Interviewer: The starting design is a nanobody against a DUF5615 domain-containing protein from unclassified Chloroflexota, with residues numbered sequentially along each chain.

Target: MKLVLDEHYSYRIAEQLRGRGYDVVAVVEQSKRRELRDDVLFEWAQREGRVLLTENVKDFMPLHHVRVARSEQHCGLLLTSSSRFPRSRSGIGKLADAIAAFLEAHAYDDSVKGGVVWL

Starting nanobody: EVQLVESGGGQVETGGSLRLSCQASGSIFSIINMAWFRQRPGKEREFVATIMVIDDETTYGSSVKGRFTISRDNAKSTVYLQMNSLKPEDTAVYYCYADMFSGSSWGQGTQVTVSS

Folding the sequences together gives this model.
Amino acid sequence: MKLVLDEHYSYRIAEQLRGRGYDVVAVVEQSKRRELRDDVLFEWAQREGRVLLTENVKDFMPLHHVRVARSEQHCGLLLTSSSRFPRSRSGIGKLADAIAAFLEAHAYDDSVKGGVVWL
Amino acid sequence: EVQLVESGGGQVETGGSLRLSCQASGSIFSIINMAWFRQRPGKEREFVATIMVIDDETTYGSSVKGRFTISRDNAKSTVYLQMNSLKPEDTAVYYCYADMFSGSSWGQGTQVTVSS
């Protein structure tokens, strides 16, 4: 499973996970100019074959539902919240561990493809 | 697996109201969100509304925002769509939908007809 973290997440989380052998990138690593609309980011994630991790439920659930309405696949949407996994310095390790556990639990499972899952 | 059964469809006059119901059964604790879609005559299926199970956060399609309300009954595993200020262009087959931890499920649909 390949994952991309939206622009709210530090590249350090992606670096830590890559050091542990996971295929994770952060959007902030892919562009020096960071005014990607949510639809553009979602399409980019599909072209890269990556599940998109975001806490922005209101903006990404409609994009998921547009594909559902059209019977179109996507690589998957992984939802999280800062209340459970803070983006603070003290929370980064906890978030990285949760992502790693998720990737391990879904290593042999296609259920994320085309779907929505909570971290 | 989750099974979804819609009810509450029918015929109503312009400006009227209808309430659709969708009852979920089976592995209902695996449900992440429940949603309504519709397919108008000669049109592609389109998103109407969704409600997230974890916090009841709701999202609406632009054509129905302010007129339709999605809600959930915790005790009955049931989702509702309250449709107010109905217009002839709201005539469609309405489908219930659920995302689960593993896969998704569709209801068979219920017809809503809004007469002039």

How does it sit?

Designer: The structures and all effects on binding here are computed, not measured. The binder's framework residues Phe37, Phe47 and Trp106, with Thr50 and Tyr97, cover a helical patch formed by the target's His65, Val68 and Ala69. The binder's Asp99 hydrogen-bonds to target His64, while its Ile32 and Ile54 meet Val116 and Trp118 on a target strand.

Interviewer: The first trial is Y97A with S102H, in CDR3. Tyr97 rests on target Val68, and Ser102 grazes target Ser111. What happens to binding?

Designer: It probably deteriorates sharply, and no reliable pose emerges. Alanine may leave a gap over Val68, but either mutation could be responsible.

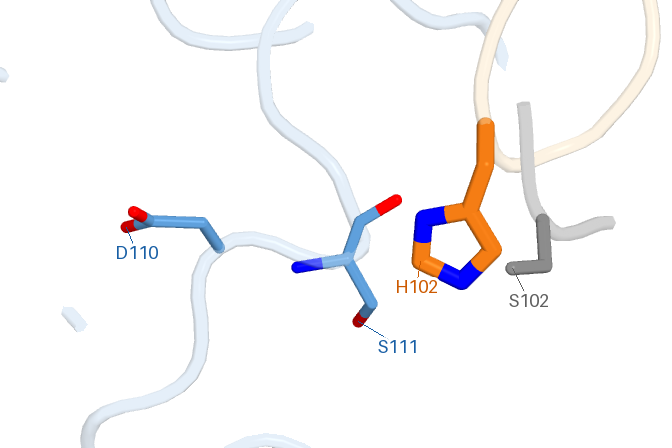
S102H is shown near target Asp110 and Ser111, with the old side chain gray, the new one orange and target residues blue. These views use one predicted model apiece and draw its polar contacts as dashes; the discussion ignores those that don't recur across predictions.

Interviewer: Next come N33S, M52E, D99S and F101M. Asn33 brushes target Met61 and His65, Met52 lies against Val57, Met61 and Trp118, Asp99 bonds to His64, and Phe101 skims Val117. How would you classify the effect?

Designer: Predicted binding is greatly decreased, with no dependable placement. Putting glutamate's charge against a hydrophobic patch is one plausible cause among several.

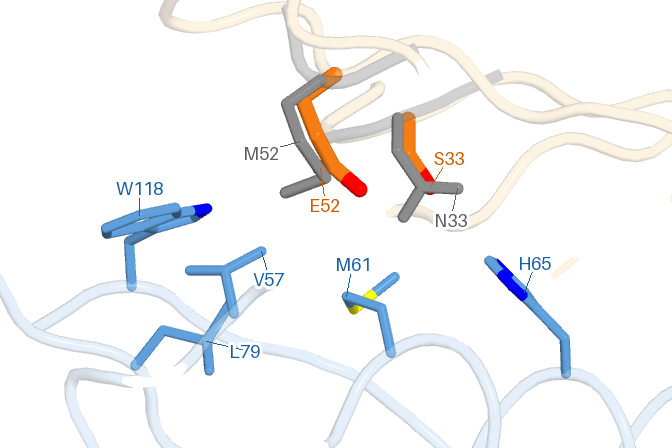
M52E and N33S are shown with target Val57, Met61, His65 and Trp118.

Interviewer: Met34 has no steady target contact, and Met100 only just reaches target Val116. Is the M34V, M100L variant stronger or weaker?

Designer: Stronger, by prediction, so it becomes the best design so far. Val34 and Leu100 touch no more than their predecessors, and binder Glu57 leaves target Lys58. The contacts don't explain the gain.

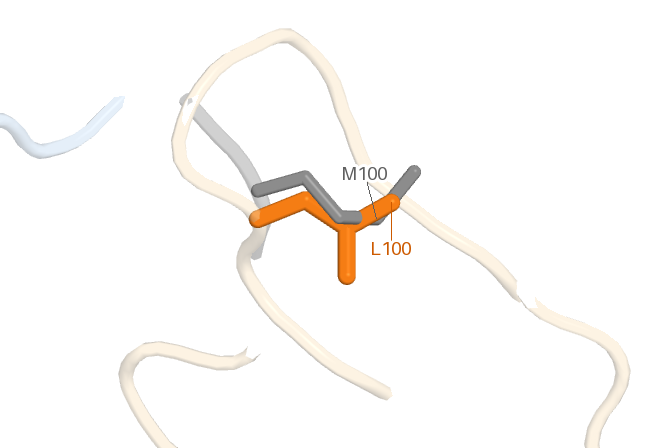
M100L is shown, with no target residue close enough to draw.

Interviewer: If we make F101Q, replacing the ring that skims target Val117, do we lose affinity?

Designer: No, we are predicted to gain it, and the mutation is kept. Gln101 lies against Val117 and hydrogen-bonds to the backbone of target Trp118. Its amide likely satisfies an exposed backbone group on the strand, which phenylalanine's ring cannot do.

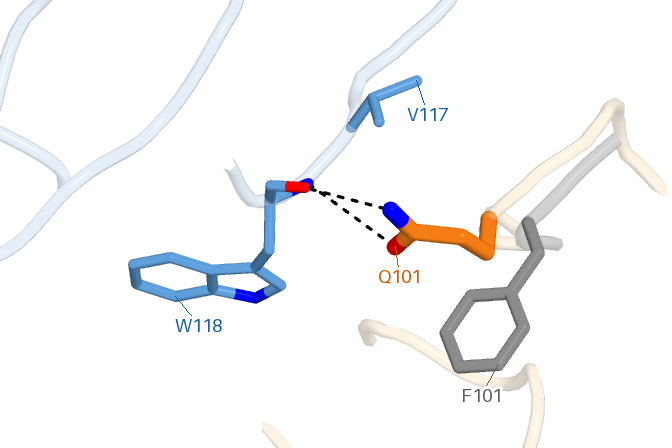
F101Q is shown beside target Val117 and Trp118.

Interviewer: Consider T50H, Y97I, D99P and G103L. Thr50 contacts target His65, Tyr97 covers Val68, Asp99 bonds to His64 and now touches Val116, and Gly103 grazes Ser111. Do they raise, lower or preserve binding?

Designer: They lower predicted binding severely, leaving no trustworthy pose. Proline cannot supply aspartate's side-chain bond and restricts the loop, though the other mutations may contribute.

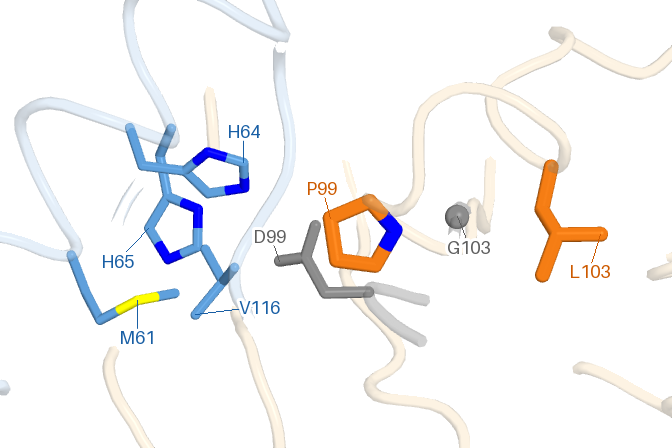
D99P and G103L are shown with target Met61, His64, His65 and Val116.

Interviewer: What happens with N33F, Y97L, L100A and S102G? Asn33 now hydrogen-bonds to target His65, Tyr97 sits on Val68, and Leu100 and Ser102 lightly touch Val116 and Ser111, respectively.

Designer: Binding probably deteriorates badly, and the complex is too uncertain to read. Phenylalanine might crowd the target helix, or leucine might cover it less well than tyrosine.

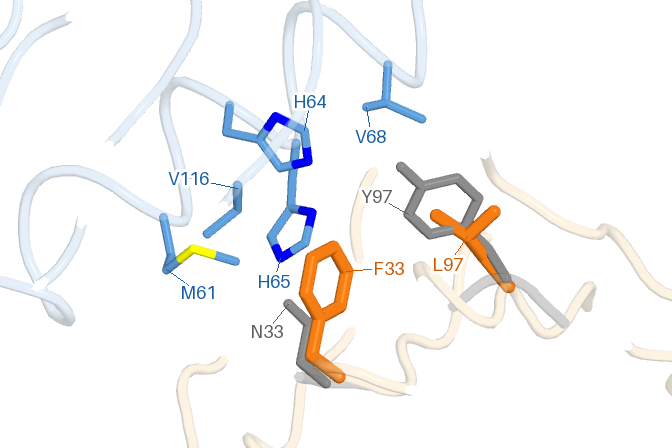
N33F and Y97L are shown with target Met61, His64, His65 and Val68.

Interviewer: Classify I32Y, M52Q, Y97L and D99V together. Ile32 spans target Val116 to Trp118, Met52 contacts Val57 and Met61, Tyr97 meets Val68, and Asp99 bonds to His64.

Designer: Computed binding is much decreased, without a credible pose. Both the hydrophobic packing and the polar link to His64 are altered, so I can't single out a cause.

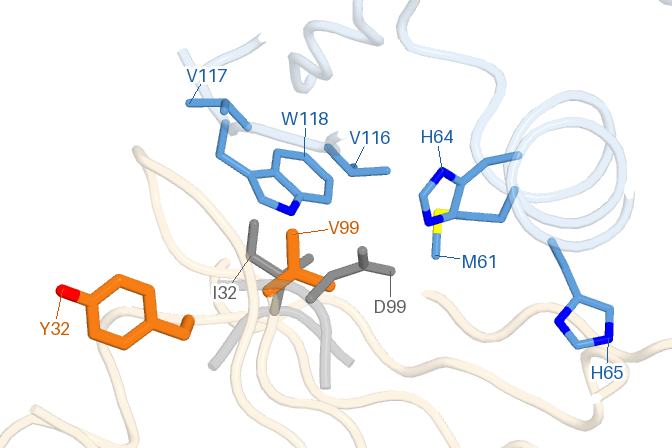
D99V and I32Y are shown with target His64, His65 and Val116 through Trp118.

Interviewer: Asn33 bonds to target His65, and Asp99 to His64. Is the N33L, D99T variant stronger or weaker than the best design so far?

Designer: Far weaker in the prediction, with no settled arrangement. Losing an amide and a carboxylate together may leave those histidines poorly partnered.

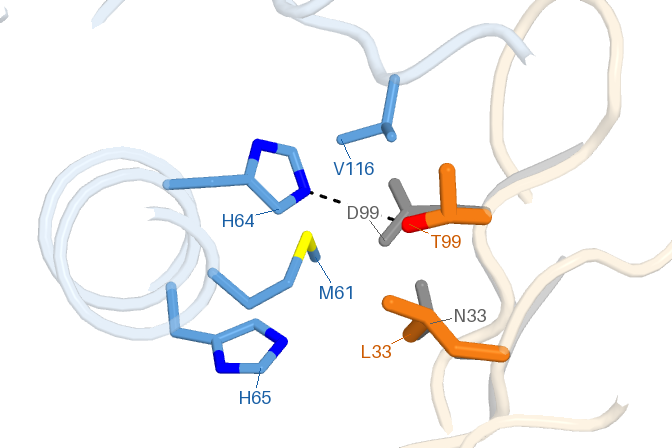
D99T and N33L are shown with target Met61, His64, His65 and Val116.

Interviewer: Now F29S, N33A, T59E and S102G. Phe29 has no steady target contact, Asn33 bonds to His65, Thr59 brushes Pro62, and Ser102 brushes Ser111. Do we lose affinity?

Designer: No, modelled affinity rises, and all four are carried forward. Ser29 stays clear of the target, Ala33 grazes Met61, Glu59 grazes Lys58 and Pro62, and Gly102 skims Ser111, Val116 and Val117. Binder Gln101 now also leans on Trp118, while Asp99 loses its packing against His64 but hydrogen-bonds to both histidines. Smaller side chains may let CDR3 settle, though no single mutation can take the credit. Asn33's bond appears dispensable.

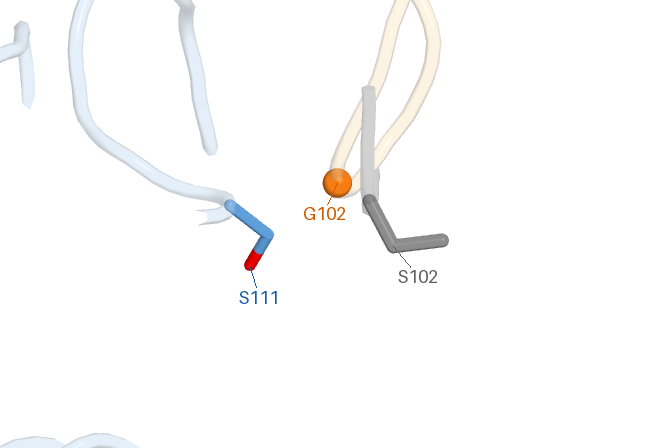
S102G is shown beside target Ser111.

Interviewer: Consider I32V with Y97H. Ile32 rests on target Val116 and Trp118, and Tyr97 on Val68. Is binding raised, lowered or preserved?

Designer: Lowered, in the prediction. Val32 keeps Trp118 but loses Val116, and His97 still contacts Val68. Binder Arg45 loses its bond to the Val68 backbone, and Asp99 its bond to His65. Both replacements are smaller and may fill the interface less well.

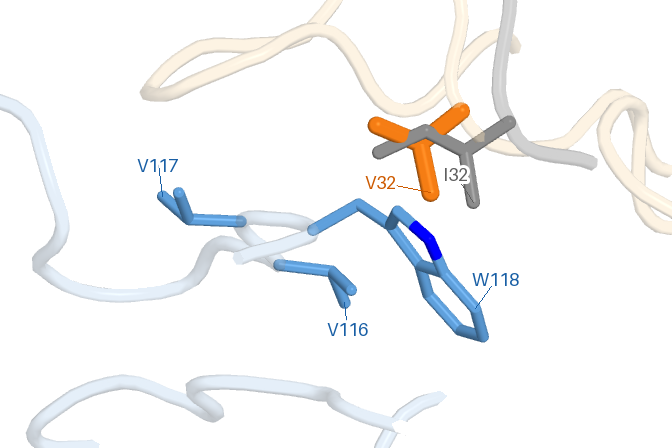
I32V is shown with target Val116, Val117 and Trp118.

Interviewer: What happens with I32W alone, at that same contact with target Val116 and Trp118?

Designer: Binding probably deteriorates. Trp32 keeps both contacts and reaches Met61, but binder Met52 comes off Val57 and Ile54 off Trp118. The large ring seems to gain its contact at its neighbors' expense.

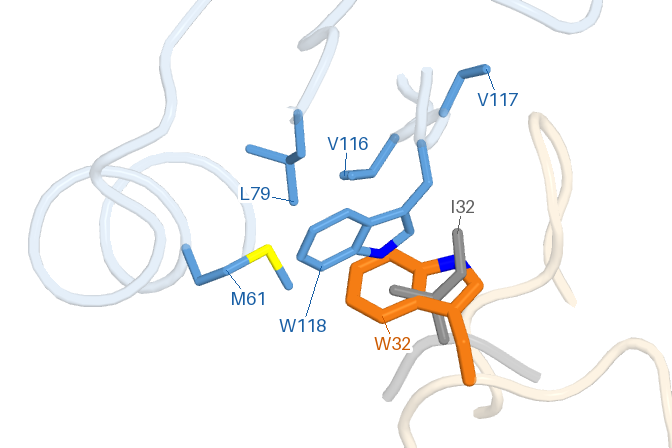
I32W is shown with target Met61, Val116 and Trp118.

Interviewer: Classify M52W, Y97R, D99S and Q101R. Met52 contacts target Val57 and Met61, Tyr97 covers Val68, Asp99 bonds to His64 and His65, and Gln101 bonds to the Trp118 backbone.

Designer: Predicted binding is heavily decreased, and no convincing pose remains. Added bulk, new positive charges and the missing carboxylate could all play a part.

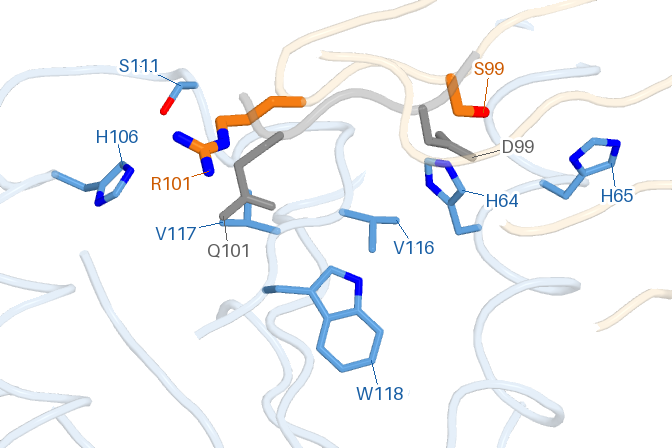
Q101R and D99S are shown with target His64, His65, Val117 and Trp118.

Interviewer: Take D99T by itself, replacing the aspartate that bonds to target His64 and His65. Stronger or weaker?

Designer: Weaker, as modelled. Thr99 keeps the His64 bond and packs against Met61 and Val116, but loses the His65 bond. A lone hydroxyl seems unable to bridge the histidines as a carboxylate does. The drop is milder than when N33L accompanied it, hinting that leucine added harm, although the surrounding sequence has changed too.

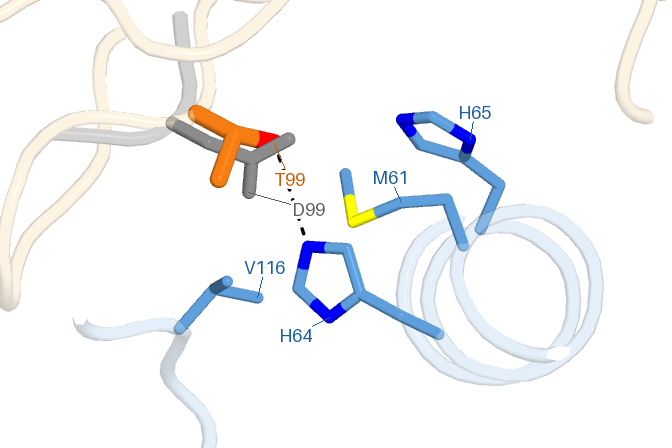
D99T is shown with target Met61, His64, His65 and Val116.

Interviewer: Suppose we make I31L, I54R, E59T and D99N. Ile31 has no steady target contact, Ile54 lies on Trp118, Glu59 grazes Lys58 and Pro62, and Asp99 bridges the histidines. Do we lose affinity?

Designer: Yes, predicted affinity falls steeply. Leu31 and Thr59 make no lasting contact, Arg54 still lies on Trp118, and Asn99 bonds only to His64. I suspect the lost charge at 99, but this trial alone can't establish that.

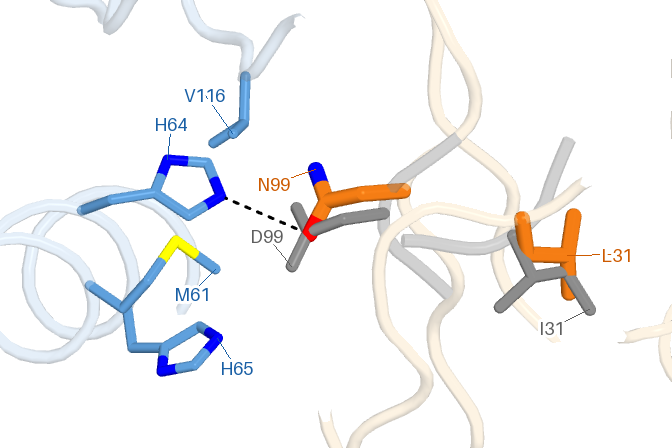
D99N and I31L are shown with target Met61, His64, His65 and Val116.

Interviewer: Consider I31L, I54R and E59T again, now with V53I and with Asp99 intact. Val53 has no steady target contact either. Is binding raised, lowered or preserved?

Designer: It is predicted to be roughly preserved, so the best design so far stands. Leu31 and Ile53 stay off the target, Thr59 settles on Pro62, and Arg54 keeps Trp118, despite nearing the like charge of target Arg84. That points to D99N as the previous trial's main problem, unless V53I compensates here. Asparagine has nearly aspartate's shape, so charge probably matters.

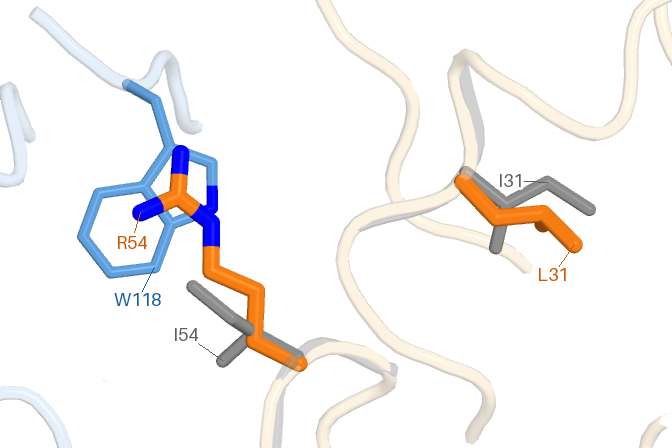
I54R and I31L are shown with target Trp118.

Interviewer: Gln101 lies along target Val117 and Trp118 and bonds to the latter's backbone. What happens with Q101V?

Designer: Binding probably deteriorates a great deal. Val101 has no steady target contact, and new packing by binder Ala35 and Glu59 on the helical patch doesn't compensate. Valine seems too short, and its side chain cannot hydrogen-bond.

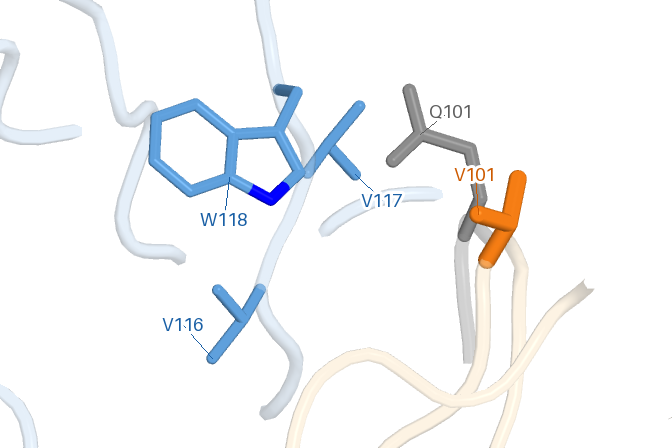
Q101V is shown with target Val116, Val117 and Trp118.

Interviewer: How would you classify Q101P, replacing that same glutamine against the strand?

Designer: Predicted binding is decreased, though less than with valine. Pro101 only brushes target Val116, and the missing bond to Trp118 again offers a likely reason. The contacts don't clearly explain why proline costs less.

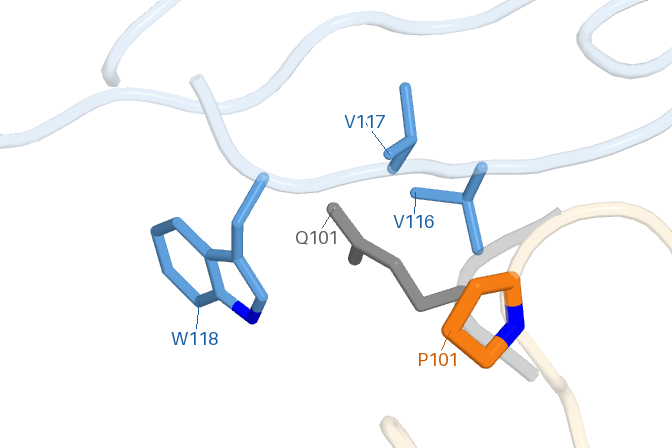
Q101P is shown with target Val116, Val117 and Trp118.

Interviewer: Take M52I, Y97W, Q101N and G103T. Met52 contacts target Val57 and Met61, Tyr97 covers Val68, Gln101 bonds to Trp118, and Gly103 grazes Ser111. Stronger or weaker?

Designer: Much weaker, by prediction. Asn101 keeps the backbone bond and Thr103 still grazes Ser111, but Ile52 loses Val57 and scarcely reaches Met61. Trp97 spreads over His64, His65 and Val68, while binder Asp99 loses its bond to His65 and Arg45 its bond to Val68. Crowding at 97 and shorter reach at 52 are both plausible causes.

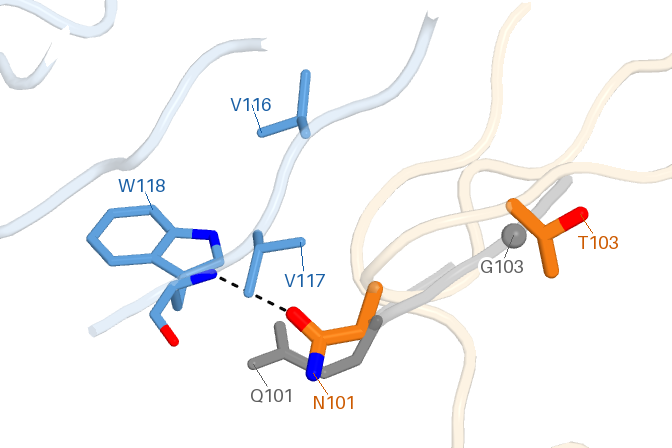
Q101N and G103T are shown with target Val116, Val117 and Trp118.

Interviewer: Which design is best overall?

Designer: The one carrying F29S, N33A, M34V, T59E, M100L, F101Q and S102G. It has a confidently modelled interface and is predicted to bind far better than the start.

Final nanobody: EVQLVESGGGQVETGGSLRLSCQASGSISSIIAVAWFRQRPGKEREFVATIMVIDDETEYGSSVKGRFTISRDNAKSTVYLQMNSLKPEDTAVYYCYADLQGGSSWGQGTQVTVSS

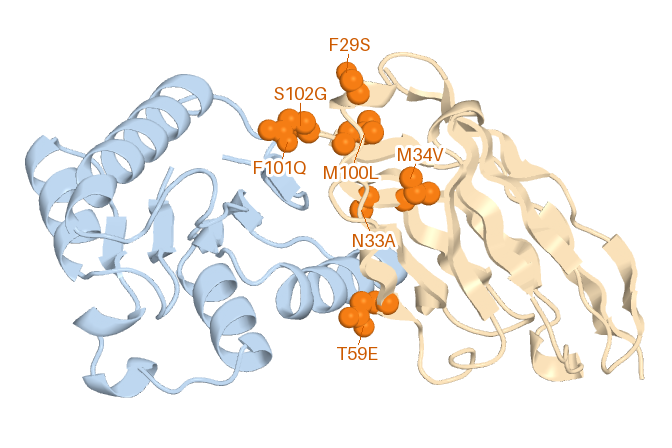
The whole final complex is shown with the target pale blue, the binder pale orange and side chains that differ from the start as orange spheres.

Interviewer: What does this target want from a binder?

Designer: The predictions favor aspartate at binder position 99, bridging target His64 and His65, and glutamine at 101, reaching the Trp118 backbone. Around them they favor a medium-sized hydrophobe, Ile32, on Val116 and Trp118, with Met52 on Val57 and Met61 and Tyr97 on Val68. Every variant replacing Met52 or Tyr97 fares worse, though always with other mutations present.

The binder's Phe37, Phe47, Thr50 and Trp106 cover the helical patch, and Arg45 bonds to the Val68 and Ala69 backbone and to Ser71. Of these, only Thr50 is ever varied, and not alone. Small residues at 33 and 102 are compatible with the best predicted binding, and positions 31, 53, 54 and 59 look tolerant.

The predictions argue against neutral residues at 99, nonpolar ones at 101, and bulk at 32 that displaces neighboring contacts.